# Designing a minibinder against an LptE family protein

The target is an LptE family protein from a Phycisphaerae bacterium.

Target sequence: MTTLRNLTQLAAFALAAAAWSGCTGGQLGGYTQKSQYRTGIKTVAVPIWTRGKDVYRRGVELRLTEALQKRIELDTPYKVASKSTAHTEIVGRIDLIEQQVLSFDTDTGLPREREIIMMVSFTWSDLRTGEPIVDWTTLRVAGTYRPHEPLNQDFFQGSEVVVNRIAKRIVERMEQDW

Starting binder: NSFLNMKITKEEYEEAKKERKEYRKIFKRLLKNPDKYGVSKEEVEEHQKEFYQEISLLMSKYQ

Modelled complex:
Amino acid sequence: MTTLRNLTQLAAFALAAAAWSGCTGGQLGGYTQKSQYRTGIKTVAVPIWTRGKDVYRRGVELRLTEALQKRIELDTPYKVASKSTAHTEIVGRIDLIEQQVLSFDTDTGLPREREIIMMVSFTWSDLRTGEPIVDWTTLRVAGTYRPHEPLNQDFFQGSEVVVNRIAKRIVERMEQDW
Amino acid sequence: NSFLNMKITKEEYEEAKKERKEYRKIFKRLLKNPDKYGVSKEEVEEHQKEFYQEISLLMSKYQ
Repeated sequence: MTTLRNLTQLAAFALAAAAWSGCTGGQLGGYTQKSQYRTGIKTVAVPIWTRGKDVYRRGVELRLTEALQKRIELDTPYKVASKSTAHTEIVGRIDLIEQQVLSFDTDTGLPREREIIMMVSFTWSDLRTGEPIVDWTTLRVAGTYRPHEPLNQDFFQGSEVVVNRIAKRIVERMEQDW
Repeated sequence: NSFLNMKITKEEYEEAKKERKEYRKIFKRLLKNPDKYGVSKEEVEEHQKEFYQEISLLMSKYQ
């Protein structure tokens, strides 16, 4: 009587216990209860970003810094604060800005559409512990603009799209990945 | 070697003038309330000084 029958009853009991465990510790419970953003952090400092030595477009780092700060305030529970008071810090740099012509106007021979590619690197660190929250991460982001009729866009206008897209991508990386 | 730098075109000069105008607005915004942006006034002023030095040098290459 100490045979396969006892193993079968133990297996049935184990299956029932597994079903109960799944209900209490499942991914669904954790997913529905967690914030998209970390709850122990309230403030972030975003010092003015730097430019790499080969980045000749002055001031883009200021625009990126401001765009990131605005999007943090808009899209996250975090608040921007000075480095002296913030819980955390984002430090970043613009590594590279490139432009290229995507197409030409057949009538004028002038560029119809240009592409701007930016590579940036950043880290997000807990200033209270010294630990990185997001290790150094490189992003490559592109955007386009039309330098001639009818839009007559310049680099400042064309790069605005890329800068805002970078800021969005950074804020998305500030989410907890559960 | 700065005297070997090429002159800039009229188009490049006009673009630099527009760029300077746009960044003047940005610096004005940052300096009005630097605490809103989590930066110090001194930090913004240092970046402003560097920006104007760079763009003034570029624009001086127009003949």

All structures and binding effects described here are computed rather than measured, and may be mistaken.

## Round 1: I26W

With I26W, the modelled interface deteriorates sharply. In the binder's first helix, I26 rests against target R63 and F156, whereas the tryptophan variant finds no reliable binding position. The indole is probably too bulky for this space. The starting design remains the baseline.

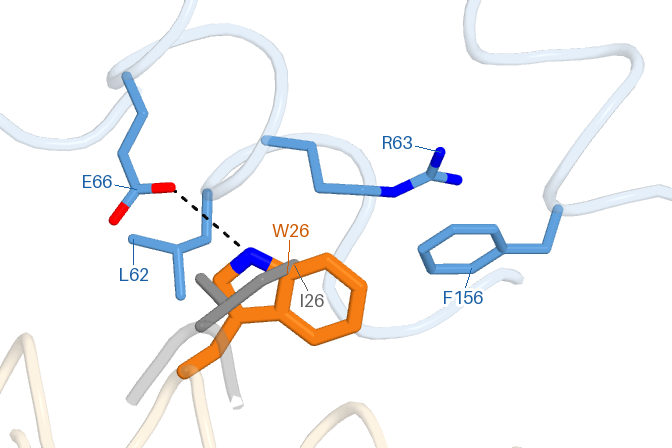
I26W near target L62, R63 and F156, with the old side chain in gray, the new one in orange and target residues in blue. Each close-up shows one of several predicted models, with close polar atoms joined by dashes; the text goes by what most predictions agree on, which may be fewer bonds.

## Round 2: H47A

H47A gives a poorer predicted binder and is dropped. H47, in the binder's second helix, lies against target I48 and L62, which alanine hardly reaches. Removing the ring likely leaves these hydrophobic side chains less well covered.

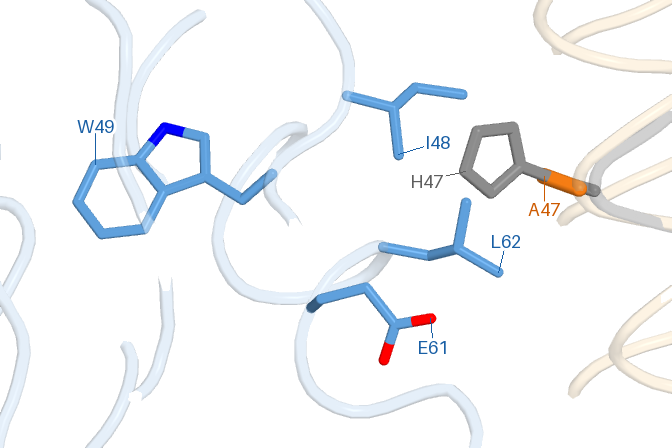
H47A beside target I48, E61 and L62.

## Round 3: Y23V + E54I

This pair is computed to be strongly unfavorable and is discarded. Binder Y23, in the first helix, hydrogen-bonds to the backbone of target G59 and V60 and contacts G59, R63 and F156. Binder E54, in the second, forms a salt bridge with target R51 and leans on R58. Neither replacement can make those polar bonds, and the model no longer places the binder with confidence. Either change could be responsible.

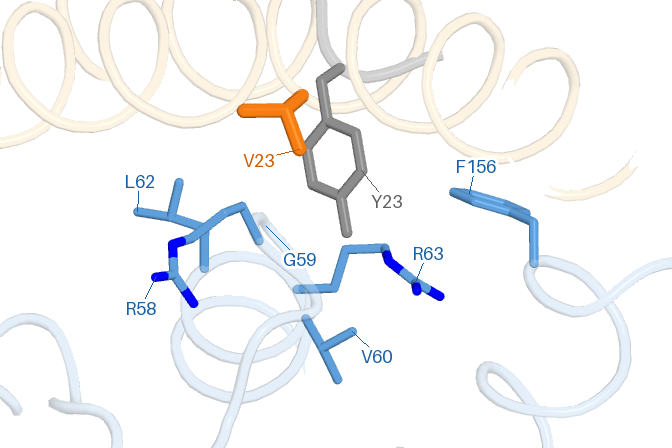
Y23V with target G59, V60, R63 and F156.

## Round 4: L30F + K36E

Predicted affinity is higher with L30F + K36E, and the variant becomes the baseline. In the first helix, L30 only grazes target E66, while F30 settles against both L62 and E66. Binder Y37 also gains a hydrogen bond to target E66. Loop residue 36 merely brushes target V80, before and after. The larger ring is a plausible source of the gain, although the two changes are not separated.

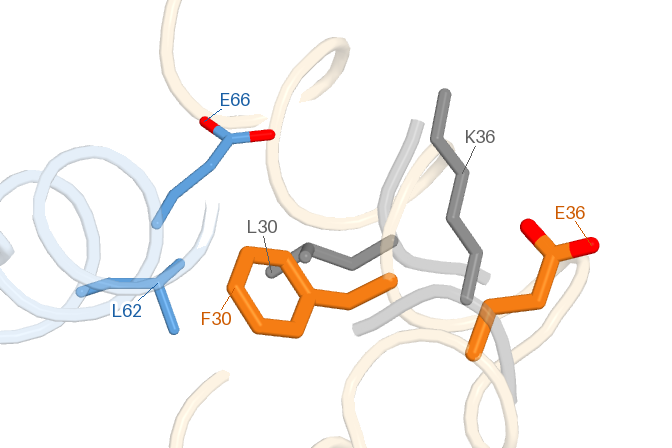
L30F + K36E, shown with target L62 and E66.

## Round 5: E19K

Predicted affinity is far lower with E19K, so the baseline stands. E19, in the binder's first helix, forms a salt bridge with target R58, and with lysine no dependable complex emerges. Reversing the charge presumably turns attraction into repulsion beside target R57 and R58.

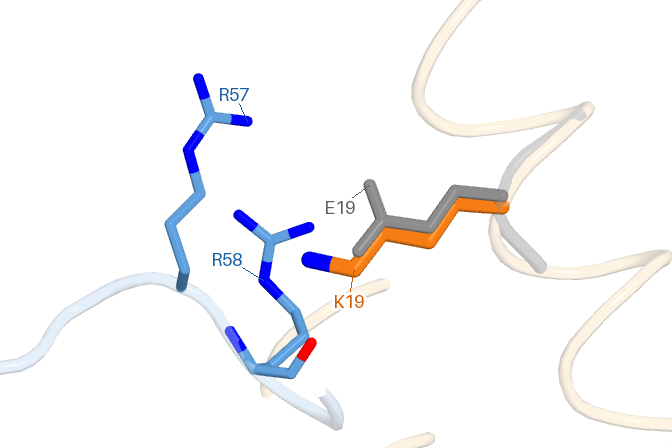
E19K, overlaid on the baseline pose, near target R57 and R58.

## Round 6: E43R

E43R is computed to be unfavorable and is not kept. From the binder's second helix, E43 sits against target I48 and hydrogen-bonds to its backbone. Arginine retains only a glancing contact. A carboxylate can accept a bond from a backbone NH and a guanidinium cannot, which may explain the loss.

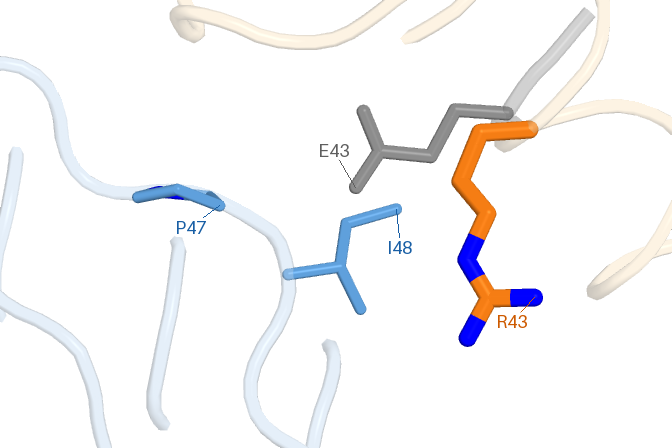
E43R next to target P47 and I48.

## Round 7: Y23L

Y23L makes a much poorer predicted binder and is set aside. Leucine touches target G59, L62 and R63, but loses tyrosine's contact with F156 and its hydrogen bonds to R63 and the backbone of G59 and V60. Consistent with round 3, a hydrophobic side chain alone seems insufficient: the site appears to need the ring's reach and its hydroxyl.

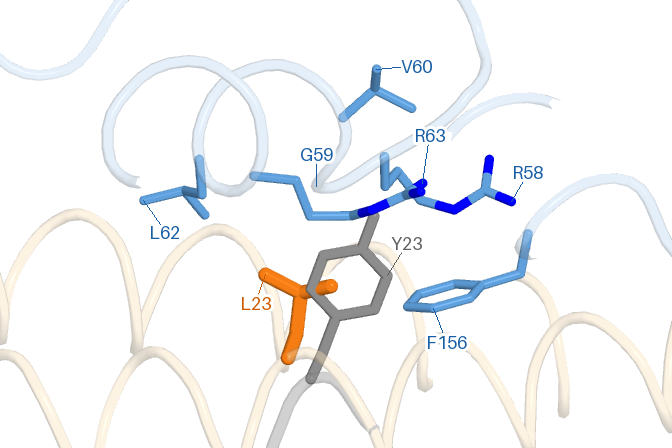
Y23L among target G59, V60, L62, R63 and F156.

## Round 8: E22Y

The modelled interface deteriorates markedly with E22Y, leaving the baseline unchanged. In the binder's first helix, E22 lies on target F156. Tyrosine keeps that contact and adds target R63, while binder F30 loses touch with target L62. The ring may shift how the helix sits, though the contacts do not readily explain so large a penalty.

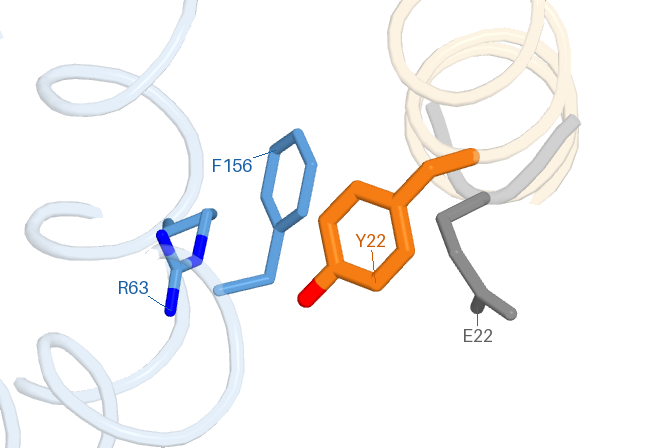
E22Y beside target R63 and F156.

## Round 9: F30L + S40T

Predicted affinity is lower for F30L + S40T, and neither change is retained. Leucine still meets target L62 but not E66, and the hydrogen bond from binder Y37 to E66 disappears. Loop residue 40 has no lasting contact in either form. Since binder E36 is still present, this strengthens the case for F30 in round 4, although S40T could contribute to the decline.

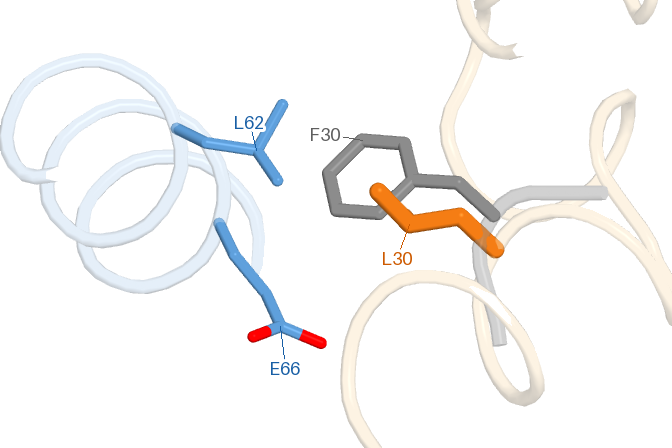
F30L with target L62 and E66.

## Round 10: E15Q + I55A

Together, E15Q + I55A give a far poorer predicted binder and are dropped. In the first helix, glutamine replaces a like-charge encounter with target D154 by a neutral contact, which might seem helpful. In the second, alanine gives up isoleucine's contact with target R58, and binder E19 also loses its salt bridge to that arginine. Weaker support around R58 is a possible cause, but neither change is tested alone.

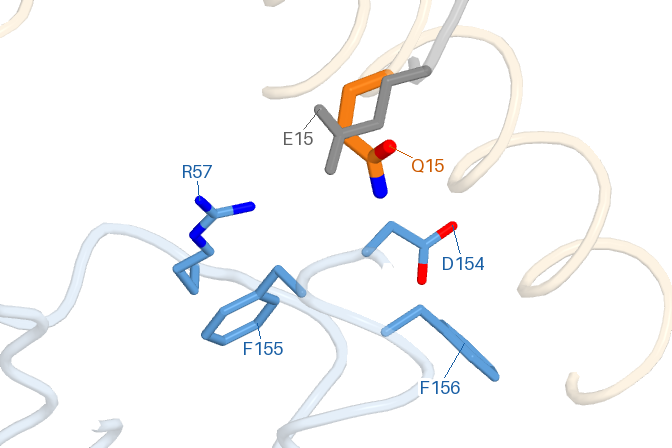
E15Q near target R57, D154 and F156.

## Round 11: G38K

G38K is computed to be highly unfavorable, and the baseline holds. Glycine in the binder's loop skims target V80 through K83, while lysine presses against V80 and A81. That added contact does not explain the result. The loop may need a backbone shape that glycine adopts easily, or a positive charge may be unwelcome near target K83.

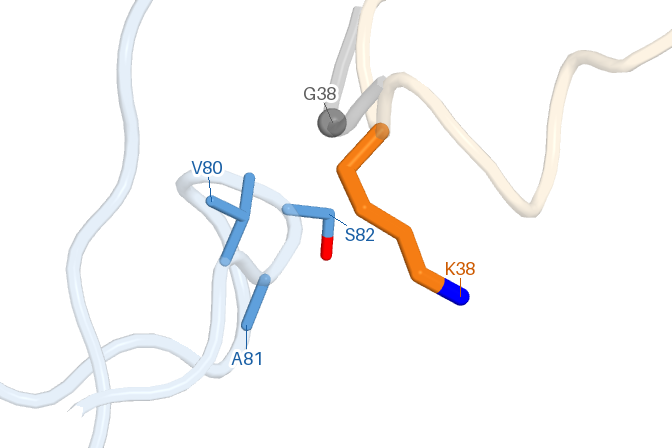
G38K alongside target V80, A81 and S82.

## Round 12: F27L + E50W

With F27L + E50W, predicted affinity is essentially unchanged, so the baseline stays. In the first helix, leucine has only a faint contact with target L62, where phenylalanine fits closely. Residue 50, in the second helix, makes no persistent contact either way. Binder Y23 trades its contacts with target G59 for one with L62, and binder E43 gains target P47. These shifts may offset one another.

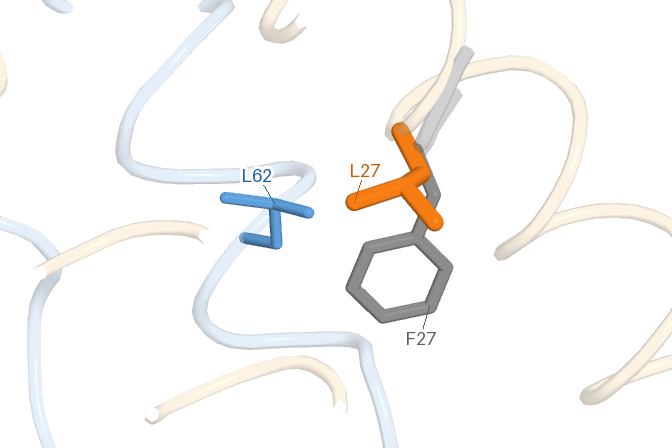
F27L beside target L62.

## Round 13: F27Y

The modelled interface improves with F27Y, which is carried forward into a new baseline. Tyrosine lies against target L62 just as phenylalanine does. The new contacts arise at binder H47, which now touches and hydrogen-bonds to target E61. The added hydroxyl shows no bond of its own to the target, so it may act indirectly, perhaps by positioning the histidine.

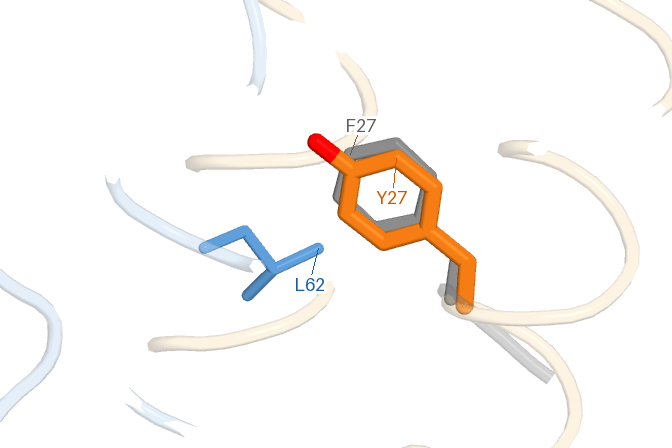
F27Y beside target L62.

## Round 14: V44L

V44L yields a poorer predicted binder and is not adopted. This second-helix residue only brushes target I48, whether valine or leucine. However, binder Y23 loses its hydrogen bonds to the backbone of target G59 and V60. The longer side chain may disturb how the binder's helices fit together, displacing a distant anchor.

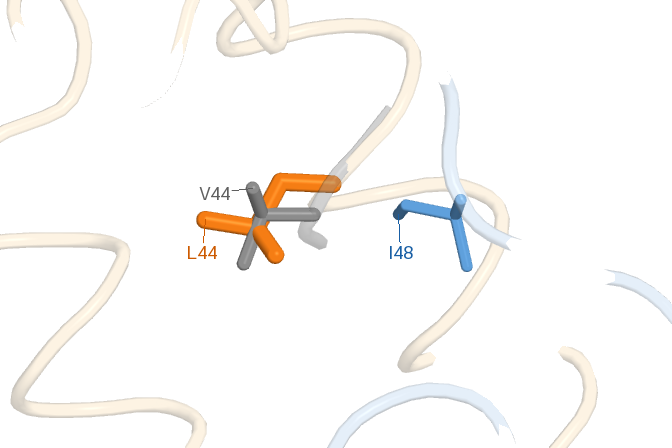
V44L near target I48.

## Round 15: V39Q + E54I

Predicted affinity is much lower with V39Q + E54I, and the baseline is kept. Loop residue V39 lightly touches target V46, I48 and Q69, while glutamine lies against I48 and hydrogen-bonds to its backbone. I54 still meets target R58 but cannot form the salt bridge with R51. Binder Y37 also loses its hold on target E66, and binder I55 its contact with R58. E54I appears here and in round 3, making it a suspect, but it is never isolated.

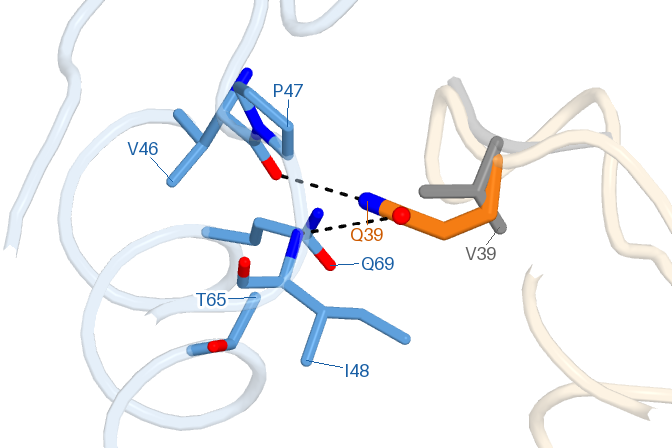
V39Q with target V46, I48 and Q69.

## Round 16: Y27T

Y27T is computed to be unfavorable and is dropped. Threonine scarcely reaches target L62, and binder Y23 loses its backbone hydrogen bonds to target G59 and V60. A hydroxyl on a short side chain apparently cannot replace tyrosine. As in round 12, shrinking residue 27 seems to let Y23 drift toward L62.

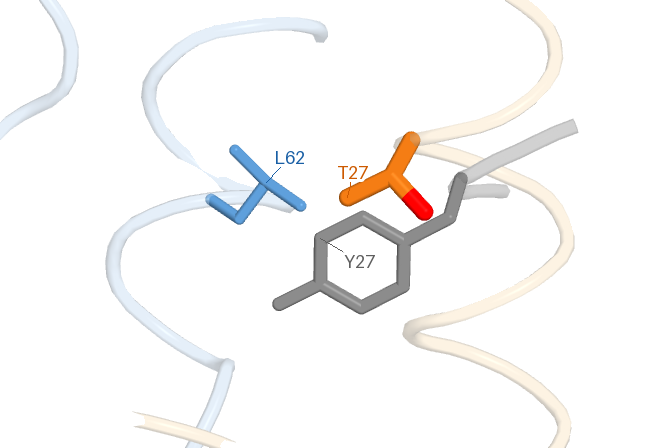
Y27T beside target L62.

## The final design

The best design is the baseline from round 13. It carries F27Y + L30F + K36E and is a far better predicted binder than the start, with a confidently modelled interface.

Final binder: NSFLNMKITKEEYEEAKKERKEYRKIYKRFLKNPDEYGVSKEEVEEHQKEFYQEISLLMSKYQ

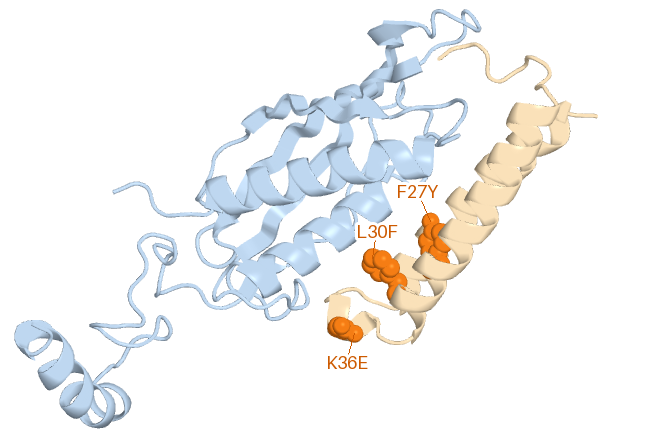
The final complex, with the target in pale blue, the binder in pale orange and side chains that differ from the start as orange spheres.

## What the target wants

The predictions favor a close hydrophobic fit around target L62, R63 and F156, supplied by binder Y23, I26, Y27 and F30. Position 23 appears to need tyrosine, whose hydroxyl reaches the target backbone. Tyrosine also does best of the residues tried at 27, and phenylalanine is the likely preference at 30. Nearby, binder H47 covers target I48 and bonds to E61, while binder E43 bonds to the I48 backbone and binder Y37 to target E66.

Complementary charges surround this core. Binder E15, E19 and E54 pair with target R57, R58 and R51, respectively, and binder K18 and R29 with target D154 and E66. Binder F51 and I55 flank target R58. Of these salt bridges, only that of E19 is tested alone.

The predictions argue against positive residues at binder positions 19, 38 and 43, large rings at 22 and 26, leucine at 44, and very short side chains at 27 and 47. Added contact is not reliably favorable, especially when established hydrogen bonds or salt bridges are lost in exchange.